How can a binder grip a surface where greasy side chains lie among charged ones? This site on a DUF167 domain-containing protein from a Candidatus Woesearchaeota archaeon mixes leucine, valine and isoleucine with lysines and acidic residues, across helix, strands and loops. A partner has to cover the nonpolar patches while leaving the polar groups access to water or other hydrogen bonds.

The target sequence is: MSTTLDIKSHIHNNLLNIKVVPHSSQNKIKIESGQIKVYLQAPPEKDKANLALLKFLNKECGLKAVIKSGLHSREKVLEIIN

The starting binder, a 122-residue nanobody, is: QVQLAESGGGLVQAGGSLRLSCAASGRTSSLYYMGWFRQAPGKERDFVAGINWLFGIIYYADSVKGRFTITRDNYKNTLYLQMDSLKPEDTAVYYCKGYLFYEGLDYNSYVWGQGTLVTVSS

Folding the sequences together gives this model.
């Protein structure tokens, strides 16, 4: 949660590139090798992970997002709604 | 093809209310997310409220929270925006936007409605 400012600094042209890691022990965000990874407690099923992702980013980071690409991939491009 | 048609705009005094509608027609099963944006004269188009059609997640701009309510009618494929406690600052053309998905699961297409004018006078 302390990385909210860090994740927002990676938004370029309202786009945010992330990788989802489901079935984790806790919800958290890490920046590793220039890539934003979002760890989610949600099961690996794509629909459940996608819902958990959007809820987590909204509640914890204040971000409003739509999945622009990678709906069924762990590698996603999100469009940030302003 | 999906087409969006807004209605419900008009002139209202400050403190008043309006309800906007956005009716979706055509291949509406392609809609993933629908939202309202507004554009005041000389300004860029700003987000107002939106709903993720698949998951039911609702977003509001901070400036309208507690005054505006977004709802949907899945039966009619219609998005509504109830606007209460209107202020002169809410004066704008309000646009409905739909995000479409297609084969390959990538969203590269949007559809906009034509807009409906809301004027809030003192």
């Amino acid at each position: 949660m302390s990385t909210t400012l860090d994740i927002k600094s990676h938004i370029h042209n309202n786009l945010l590139n992330i990788k989802v890691v489901p079935h984790s022990s806790q919800n958290k965000i890490k920046i590793e090798s220039g890539q934003i990874k979002v760890y989610l407690q949600a099961p690996p099923e794509k629909d459940k992970a996608n819902l958990a992702l959007l809820k987590f980013l909204n509640k914890e980071c204040g971000l409003k997002a739509v999945i622009k690409s990678g709906l069924h991939s762990r590698e996603k491009v999100l469009e940030i709604i302003n | 093809q999906v087409q969006l048609a807004e209605s419900g705009g008009g002139l209202v005094q400050a403190g008043g209310s309006l309800r906007l509608s956005c009716a979706a027609s055509g291949r509406t099963s392609s809609l993933y997310y629908m939202g309202w944006f507004r554009q005041a004269p000389g300004k860029e188009r700003d987000f107002v409220a939106g709903i993720n059609w698949l998951f039911g997640i609702i977003y509001y701009a901070d400036s309208v929270k507690g005054r505006f309510t977004i709802t949907r009618d899945n039966y009619k494929n219609t998005l509504y925006l109830q606007m209460d406690s209107l202020k002169p600052e809410d004066t704008a053309v309000y646009y409905c936007k739909g995000y479409l998905f297609y084969e390959g699961l990538d969203y590269n297409s949007y559809v906009w409605g034509q807009g409906t004018l809301v004027t809030v006078s003192s």

All structures and binding outcomes here are computational predictions, and none comes from an assay. Numbering runs sequentially along each chain and follows no antibody scheme. A script chooses each edit and applies it to the running best, initially the starting design.

## Mutant 1: position 97

The edit is K to R at position 97, in binder loop CDR3, where the lysine only grazes target E79. Does this strengthen, weaken or preserve binding?

Result: It weakens binding, by this estimate, and is dropped. No reliable pose emerges. Both residues are positive, and the faint original contact does not explain the loss.

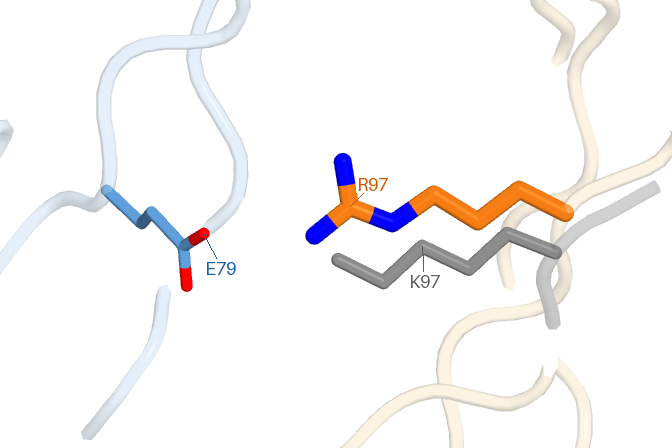
K to R at position 97 near target E79, with the old side chain gray, the new one orange and target residues blue. Only one of the repeated predictions is pictured each time, with dashes for its possible hydrogen bonds; the text follows the consensus of the predictions, so the two can differ.

## Mutant 2: position 107

Binder Y107, in CDR3, brushes target K68. After Y to G at position 107, does the binder attach better?

Result: No, it is predicted to attach less well, so Y107 stays. The binder cannot be placed with confidence. Glycine may make the loop too flexible, which could matter even where direct contact is slight.

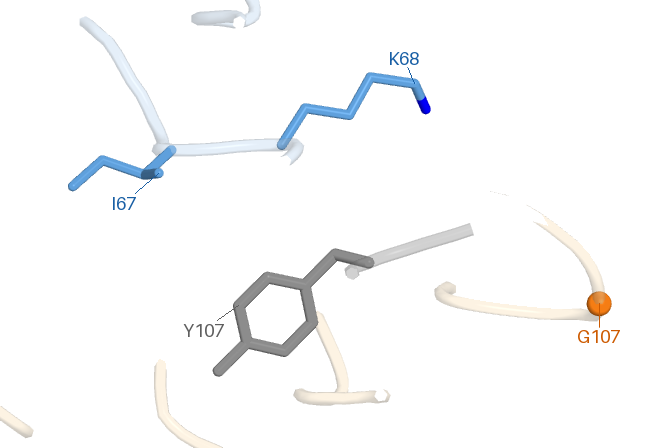
Y to G at position 107, laid onto the earlier pose, with target I67 and K68.

## Mutant 3: position 110

In CDR3, binder Y110 hydrogen-bonds to the target's strand residues K68 and E79 and rests against the latter. Which way, if any, does Y to Q at position 110 move binding?

Result: Predicted binding holds about level, and the starting design remains the running best. Glutamine keeps the bond to E79. Binder N108 gains a backbone hydrogen bond with target K68, while binder D106 leaves target S69. The ring appears replaceable when a polar group still reaches E79.

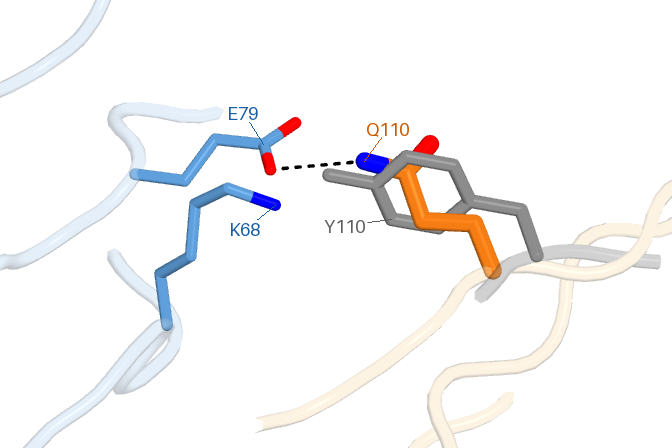
Y to Q at position 110, with target K68 and E79.

## Mutant 4: position 110

Y to F at position 110 removes the hydroxyl that bonds to target K68 and E79. Is that good or bad news for binding?

Result: It is bad news in the prediction, and the edit is dropped. No dependable pose is found. Set beside glutamine, this suggests that hydrogen bonding matters more here than the ring.

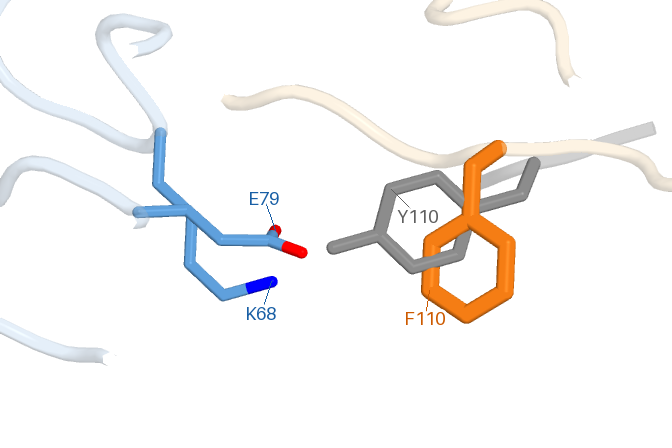
Y to F at position 110, with target K68 and E79.

## Mutant 5: position 33

Binder Y33, in CDR1, lies against target V66 and I81. Does Y to D at position 33 strengthen, weaken or preserve binding?

Result: It weakens binding greatly, by this estimate, so Y33 stays. The binder's placement becomes uncertain. A short, charged side chain is probably a poor cover for this hydrocarbon patch.

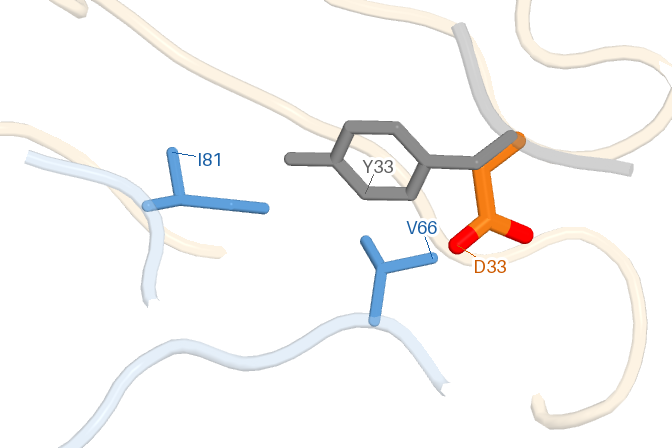
Y to D at position 33, laid onto the earlier pose, with target V66 and I81.

## Mutant 6: position 108

Binder N108, in CDR3, makes only glancing contact with target K68. After N to E at position 108, does the binder attach better?

Result: No, it is expected to attach less well, and the edit is discarded. There is no trustworthy pose to explain why, but a nearby lysine is evidently not enough to favor an acid.

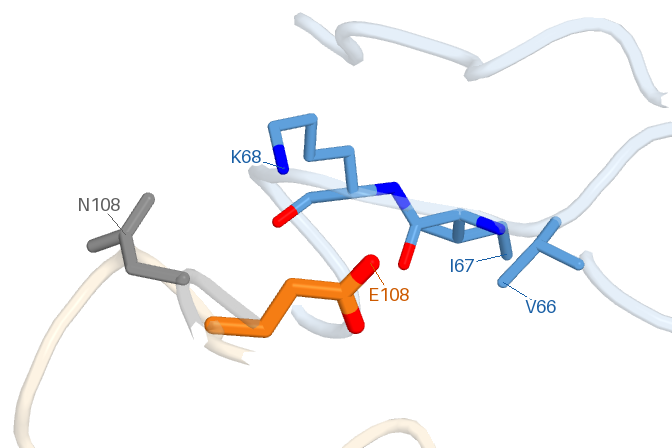
N to E at position 108, with target V66, I67 and K68.

## Mutant 7: position 108

N to L at position 108 replaces the same asparagine at the fringe of target K68. Which way, if any, does binding move?

Result: Upward. Predicted binding improves, and this mutant becomes the running best. L108 settles against K68, and their backbones hydrogen-bond. Binder Y32 now meets target I67, and binder E103 touches and hydrogen-bonds to target H72. Binder Y59 and D106 lose contact with target I81 and S69, respectively. Leucine may suit the hydrocarbon stem of the lysine, steadying the loop along the strand.

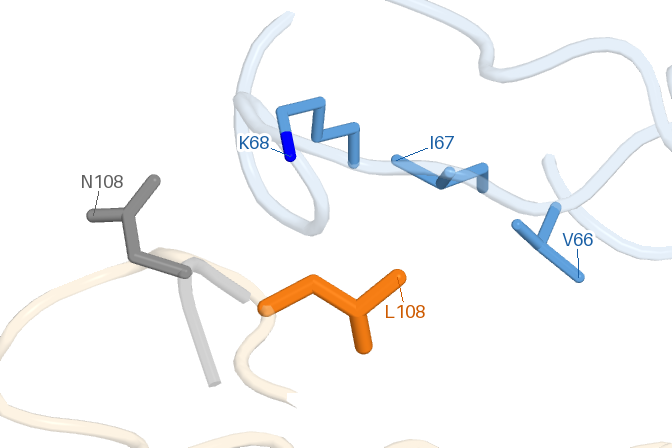
N to L at position 108, with target V66, I67 and K68.

## Mutant 8: position 33

With L108 in place, binder Y33 still spans target V66 and I81. Is Y to I at position 33 good or bad news?

Result: It is bad news for computed binding, and the edit is dropped. Isoleucine reaches V66 but misses I81, and binder Y32 loses target I67. Nonpolar character alone seems insufficient without the reach of a ring.

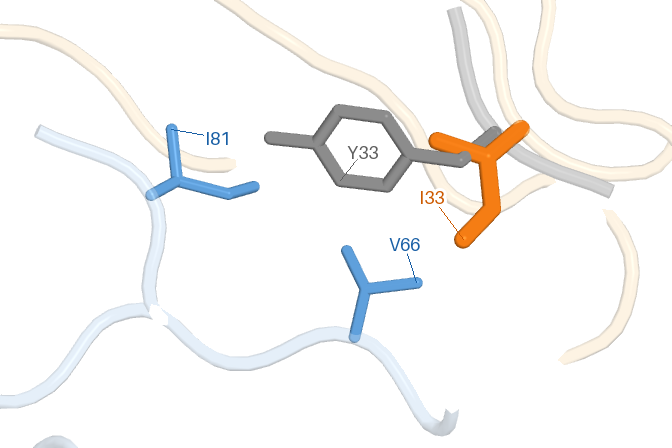
Y to I at position 33, with target V66 and I81.

## Mutant 9: position 33

Y to F at position 33 takes the hydroxyl off the ring covering target V66 and I81. Does this strengthen, weaken or preserve binding?

Result: It strengthens binding, by this estimate, and F33 joins L108 in the running best. The contacts are unchanged, so they do not explain the gain. Phenylalanine may cover the patch without the cost of burying a polar group.

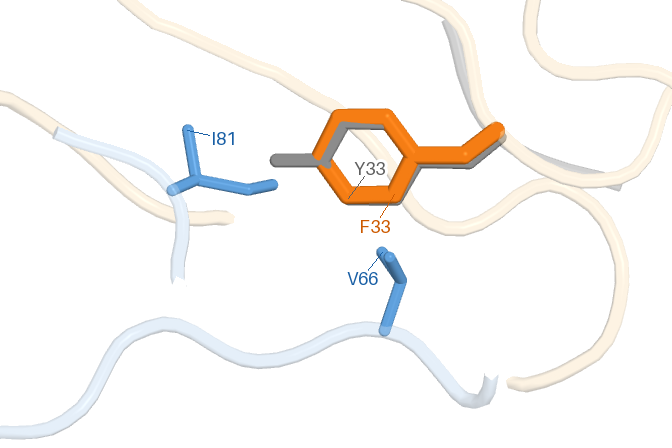
Y to F at position 33, with target V66 and I81.

## Mutant 10: position 110

Y to A at position 110 cuts back the side chain that bonds to target K68 and E79. Does the binder attach better?

Result: No, it is predicted to attach less well, so Y110 stays. Alanine makes no lasting contact, and binder Y32 loses target I67. Target E79 instead forms a salt bridge with binder K97 and touches and hydrogen-bonds to binder Y99. These apparently cannot replace a polar partner at 110.

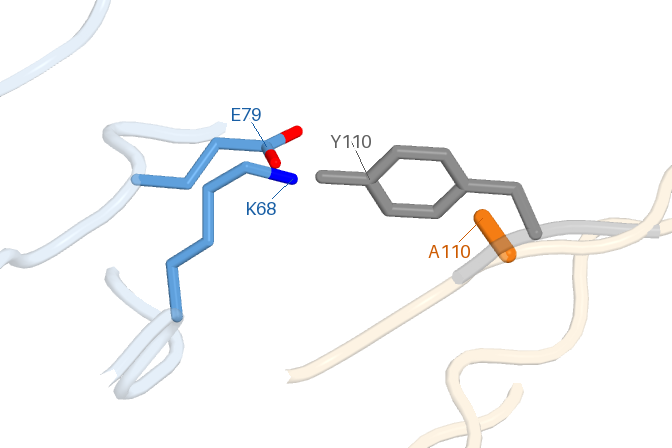
Y to A at position 110, with target K68 and E79.

## Mutant 11: position 99

Binder Y99, in CDR3, leans on target V66. Which way, if any, does Y to F at position 99 move binding?

Result: No clear change is predicted, and Y99 is retained. Phenylalanine keeps the V66 contact, suggesting that the hydroxyl adds little in this design.

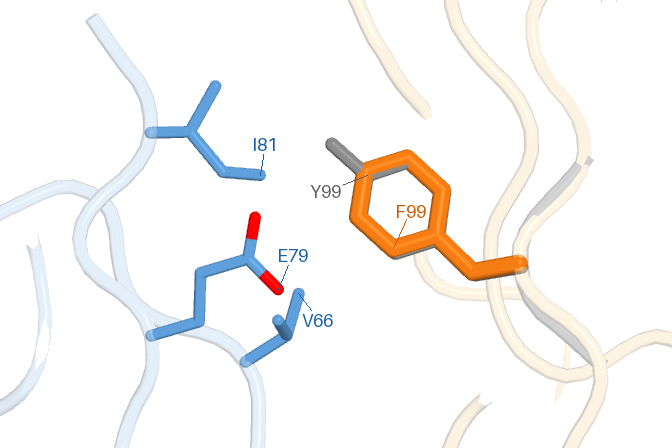
Y to F at position 99, with target V66, E79 and I81.

## Mutant 12: position 101

Binder F101, in CDR3, sits against L71 in a target loop. Is F to L at position 101 good or bad news?

Result: Neither, in the prediction, so F101 stays. Leucine only skims L71, and binder L108 loses its backbone bond with target K68. Close packing at 101 seems dispensable.

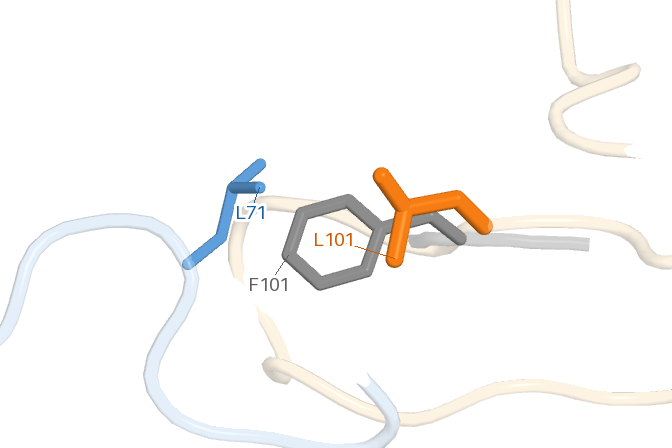
F to L at position 101, with target L71.

## Mutant 13: position 59

Binder Y59, in CDR2, lies against target N58 and K64 and hydrogen-bonds to the backbone of target A65. Does Y to F at position 59 strengthen, weaken or preserve binding?

Result: It preserves binding, by this estimate, and the running best is unchanged. The A65 bond disappears while the other contacts survive, so the ring probably supplies most of the benefit.

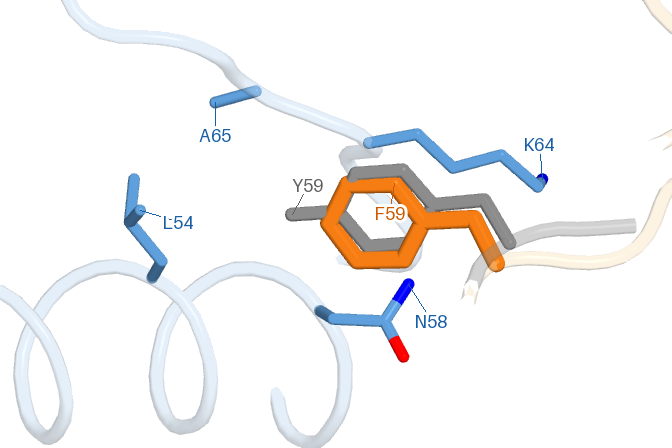
Y to F at position 59, with target L54, N58, K64 and A65.

## Mutant 14: position 55

Binder F55, in CDR2, nestles against D47, N50, L51 and L54 on the target helix. After F to Y at position 55, does the binder attach better?

Result: Yes, it is predicted to attach better, and Y55 joins F33 and L108 in the running best. Tyrosine keeps those contacts and adds a hydrogen bond to N50. It likely suits this mixed surface by offering a ring to the leucines and a hydroxyl to the polar edge.

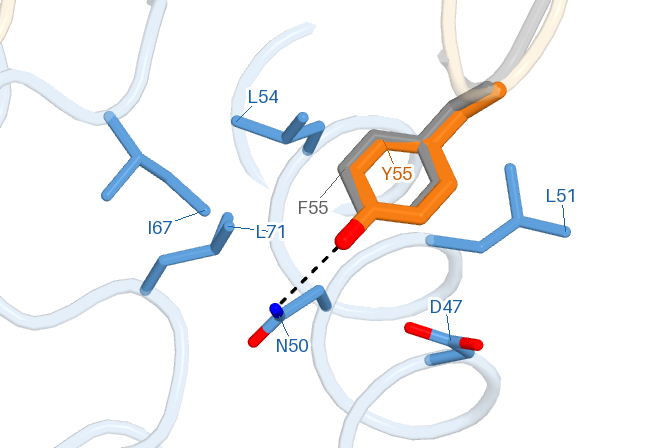
F to Y at position 55, with target D47, N50, L51 and L54.

## Mutant 15: position 101

F to Y at position 101 adds a hydroxyl to the ring touching target L71. Which way, if any, does binding move?

Result: Computed binding stays about level, and the edit is not kept. Tyrosine contacts target S69 and L71 and hydrogen-bonds to the backbone of G70 and L71. Those bonds may only repay the cost of displacing water from the loop.

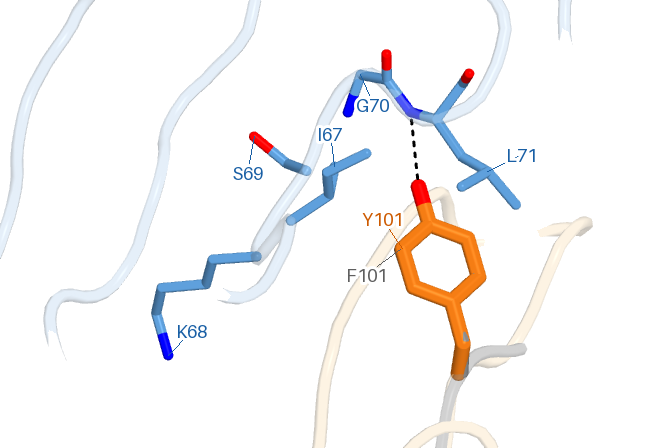
F to Y at position 101, with target S69, G70 and L71.

## Mutant 16: position 57

Binder I57, in CDR2, fits against L51, L54 and K55 on the target helix. Is I to A at position 57 good or bad news?

Result: It is bad news for predicted binding, so I57 stays. Alanine retains just a faint touch on L51. Its methyl group is probably too small to cover the leucines.

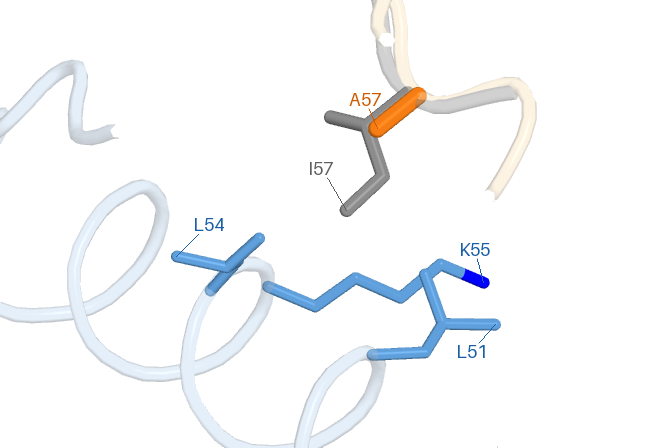
I to A at position 57, with target L51, L54 and K55.

## Mutant 17: position 59

Y to D at position 59 replaces the tyrosine that meets target N58, K64 and the A65 backbone. Does this strengthen, weaken or preserve binding?

Result: It weakens binding sharply, by this estimate, and is discarded. No convincing pose remains. Any attraction to K64 presumably falls well short of making up for the lost ring.

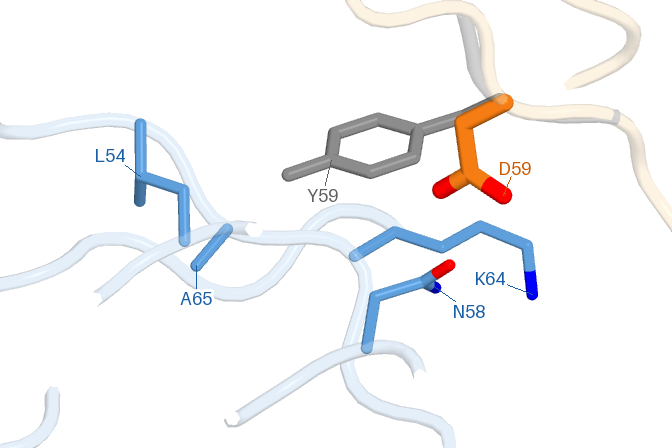
Y to D at position 59, laid onto the earlier pose, with target L54, N58, K64 and A65.

## Mutant 18: position 55

Binder Y55 covers target D47, N50, L51 and L54 and hydrogen-bonds to N50. After Y to N at position 55, does the binder attach better?

Result: No, it is predicted to attach far less well, so Y55 stays. The pose shifts, leaving the asparagine off the helix and just within reach of target N82. Binder D106 also loses a contact with target S69 that is present in the running best. Polarity without the ring seems unable to anchor CDR2.

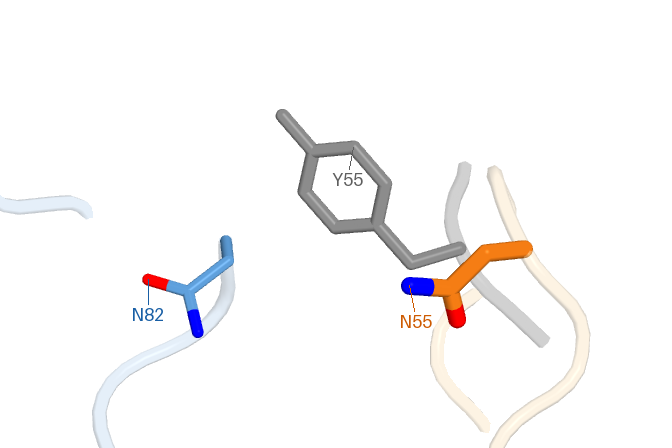
Y to N at position 55, with the old binder laid onto the new pose near target N82.

## Mutant 19: position 59

Y to W at position 59 enlarges the aromatic side chain that touches target N58 and K64 and bonds to the A65 backbone. Which way, if any, does binding move?

Result: Downward. Modelled binding deteriorates, and Y59 stays. Tryptophan keeps the N58 and K64 contacts but loses the A65 bond. Since phenylalanine loses that bond harmlessly, bulk or shape is the likelier cause.

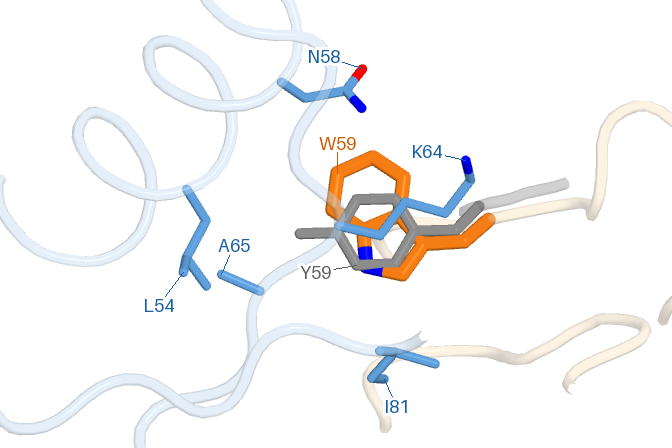
Y to W at position 59, with target L54, N58, K64, A65 and I81.

## What this target wants

The overall best design is: QVQLAESGGGLVQAGGSLRLSCAASGRTSSLYFMGWFRQAPGKERDFVAGINWLYGIIYYADSVKGRFTITRDNYKNTLYLQMDSLKPEDTAVYYCKGYLFYEGLDYLSYVWGQGTLVTVSS

It carries Y to F at position 33, F to Y at position 55 and N to L at position 108. Its predicted binding is far better than that of the starting design, and its interface is modelled with confidence.

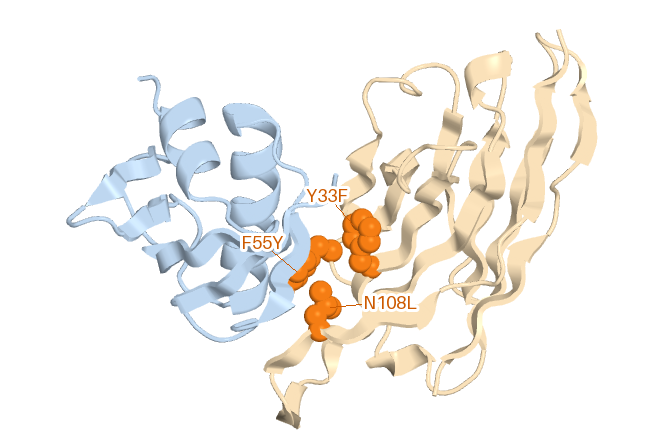
The final complex, with the target pale blue, the binder pale orange and side chains that differ from the start as orange spheres.

Along the target helix, the predictions favor substantial side chains from CDR2. Binder position 55 does best with tyrosine, which combines packing with a bond to target N50. Position 57 favors the bulk of isoleucine over alanine, and position 59 a single six-membered ring, with or without a hydroxyl.

On the strands, they favor phenylalanine at binder position 33 over target V66 and neighboring I81, leucine at 108 against target V66 and K68, and a hydrogen-bonding tyrosine or glutamine at 110 for target E79. Binder positions 99 and 101 tolerate the conservative edits tried. Binder Y32, E103 and D106, along with framework F37 and F47, also contact the target, but their preferences are untested.

The predictions argue against small polar or acidic replacements for the binder's rings at 33, 55 and 59. They also disfavor isoleucine at 33, tryptophan at 59, glutamate at 108 and a nonpolar residue at 110. Even where contact is faint, they favor keeping K97 over arginine and Y107 over glycine.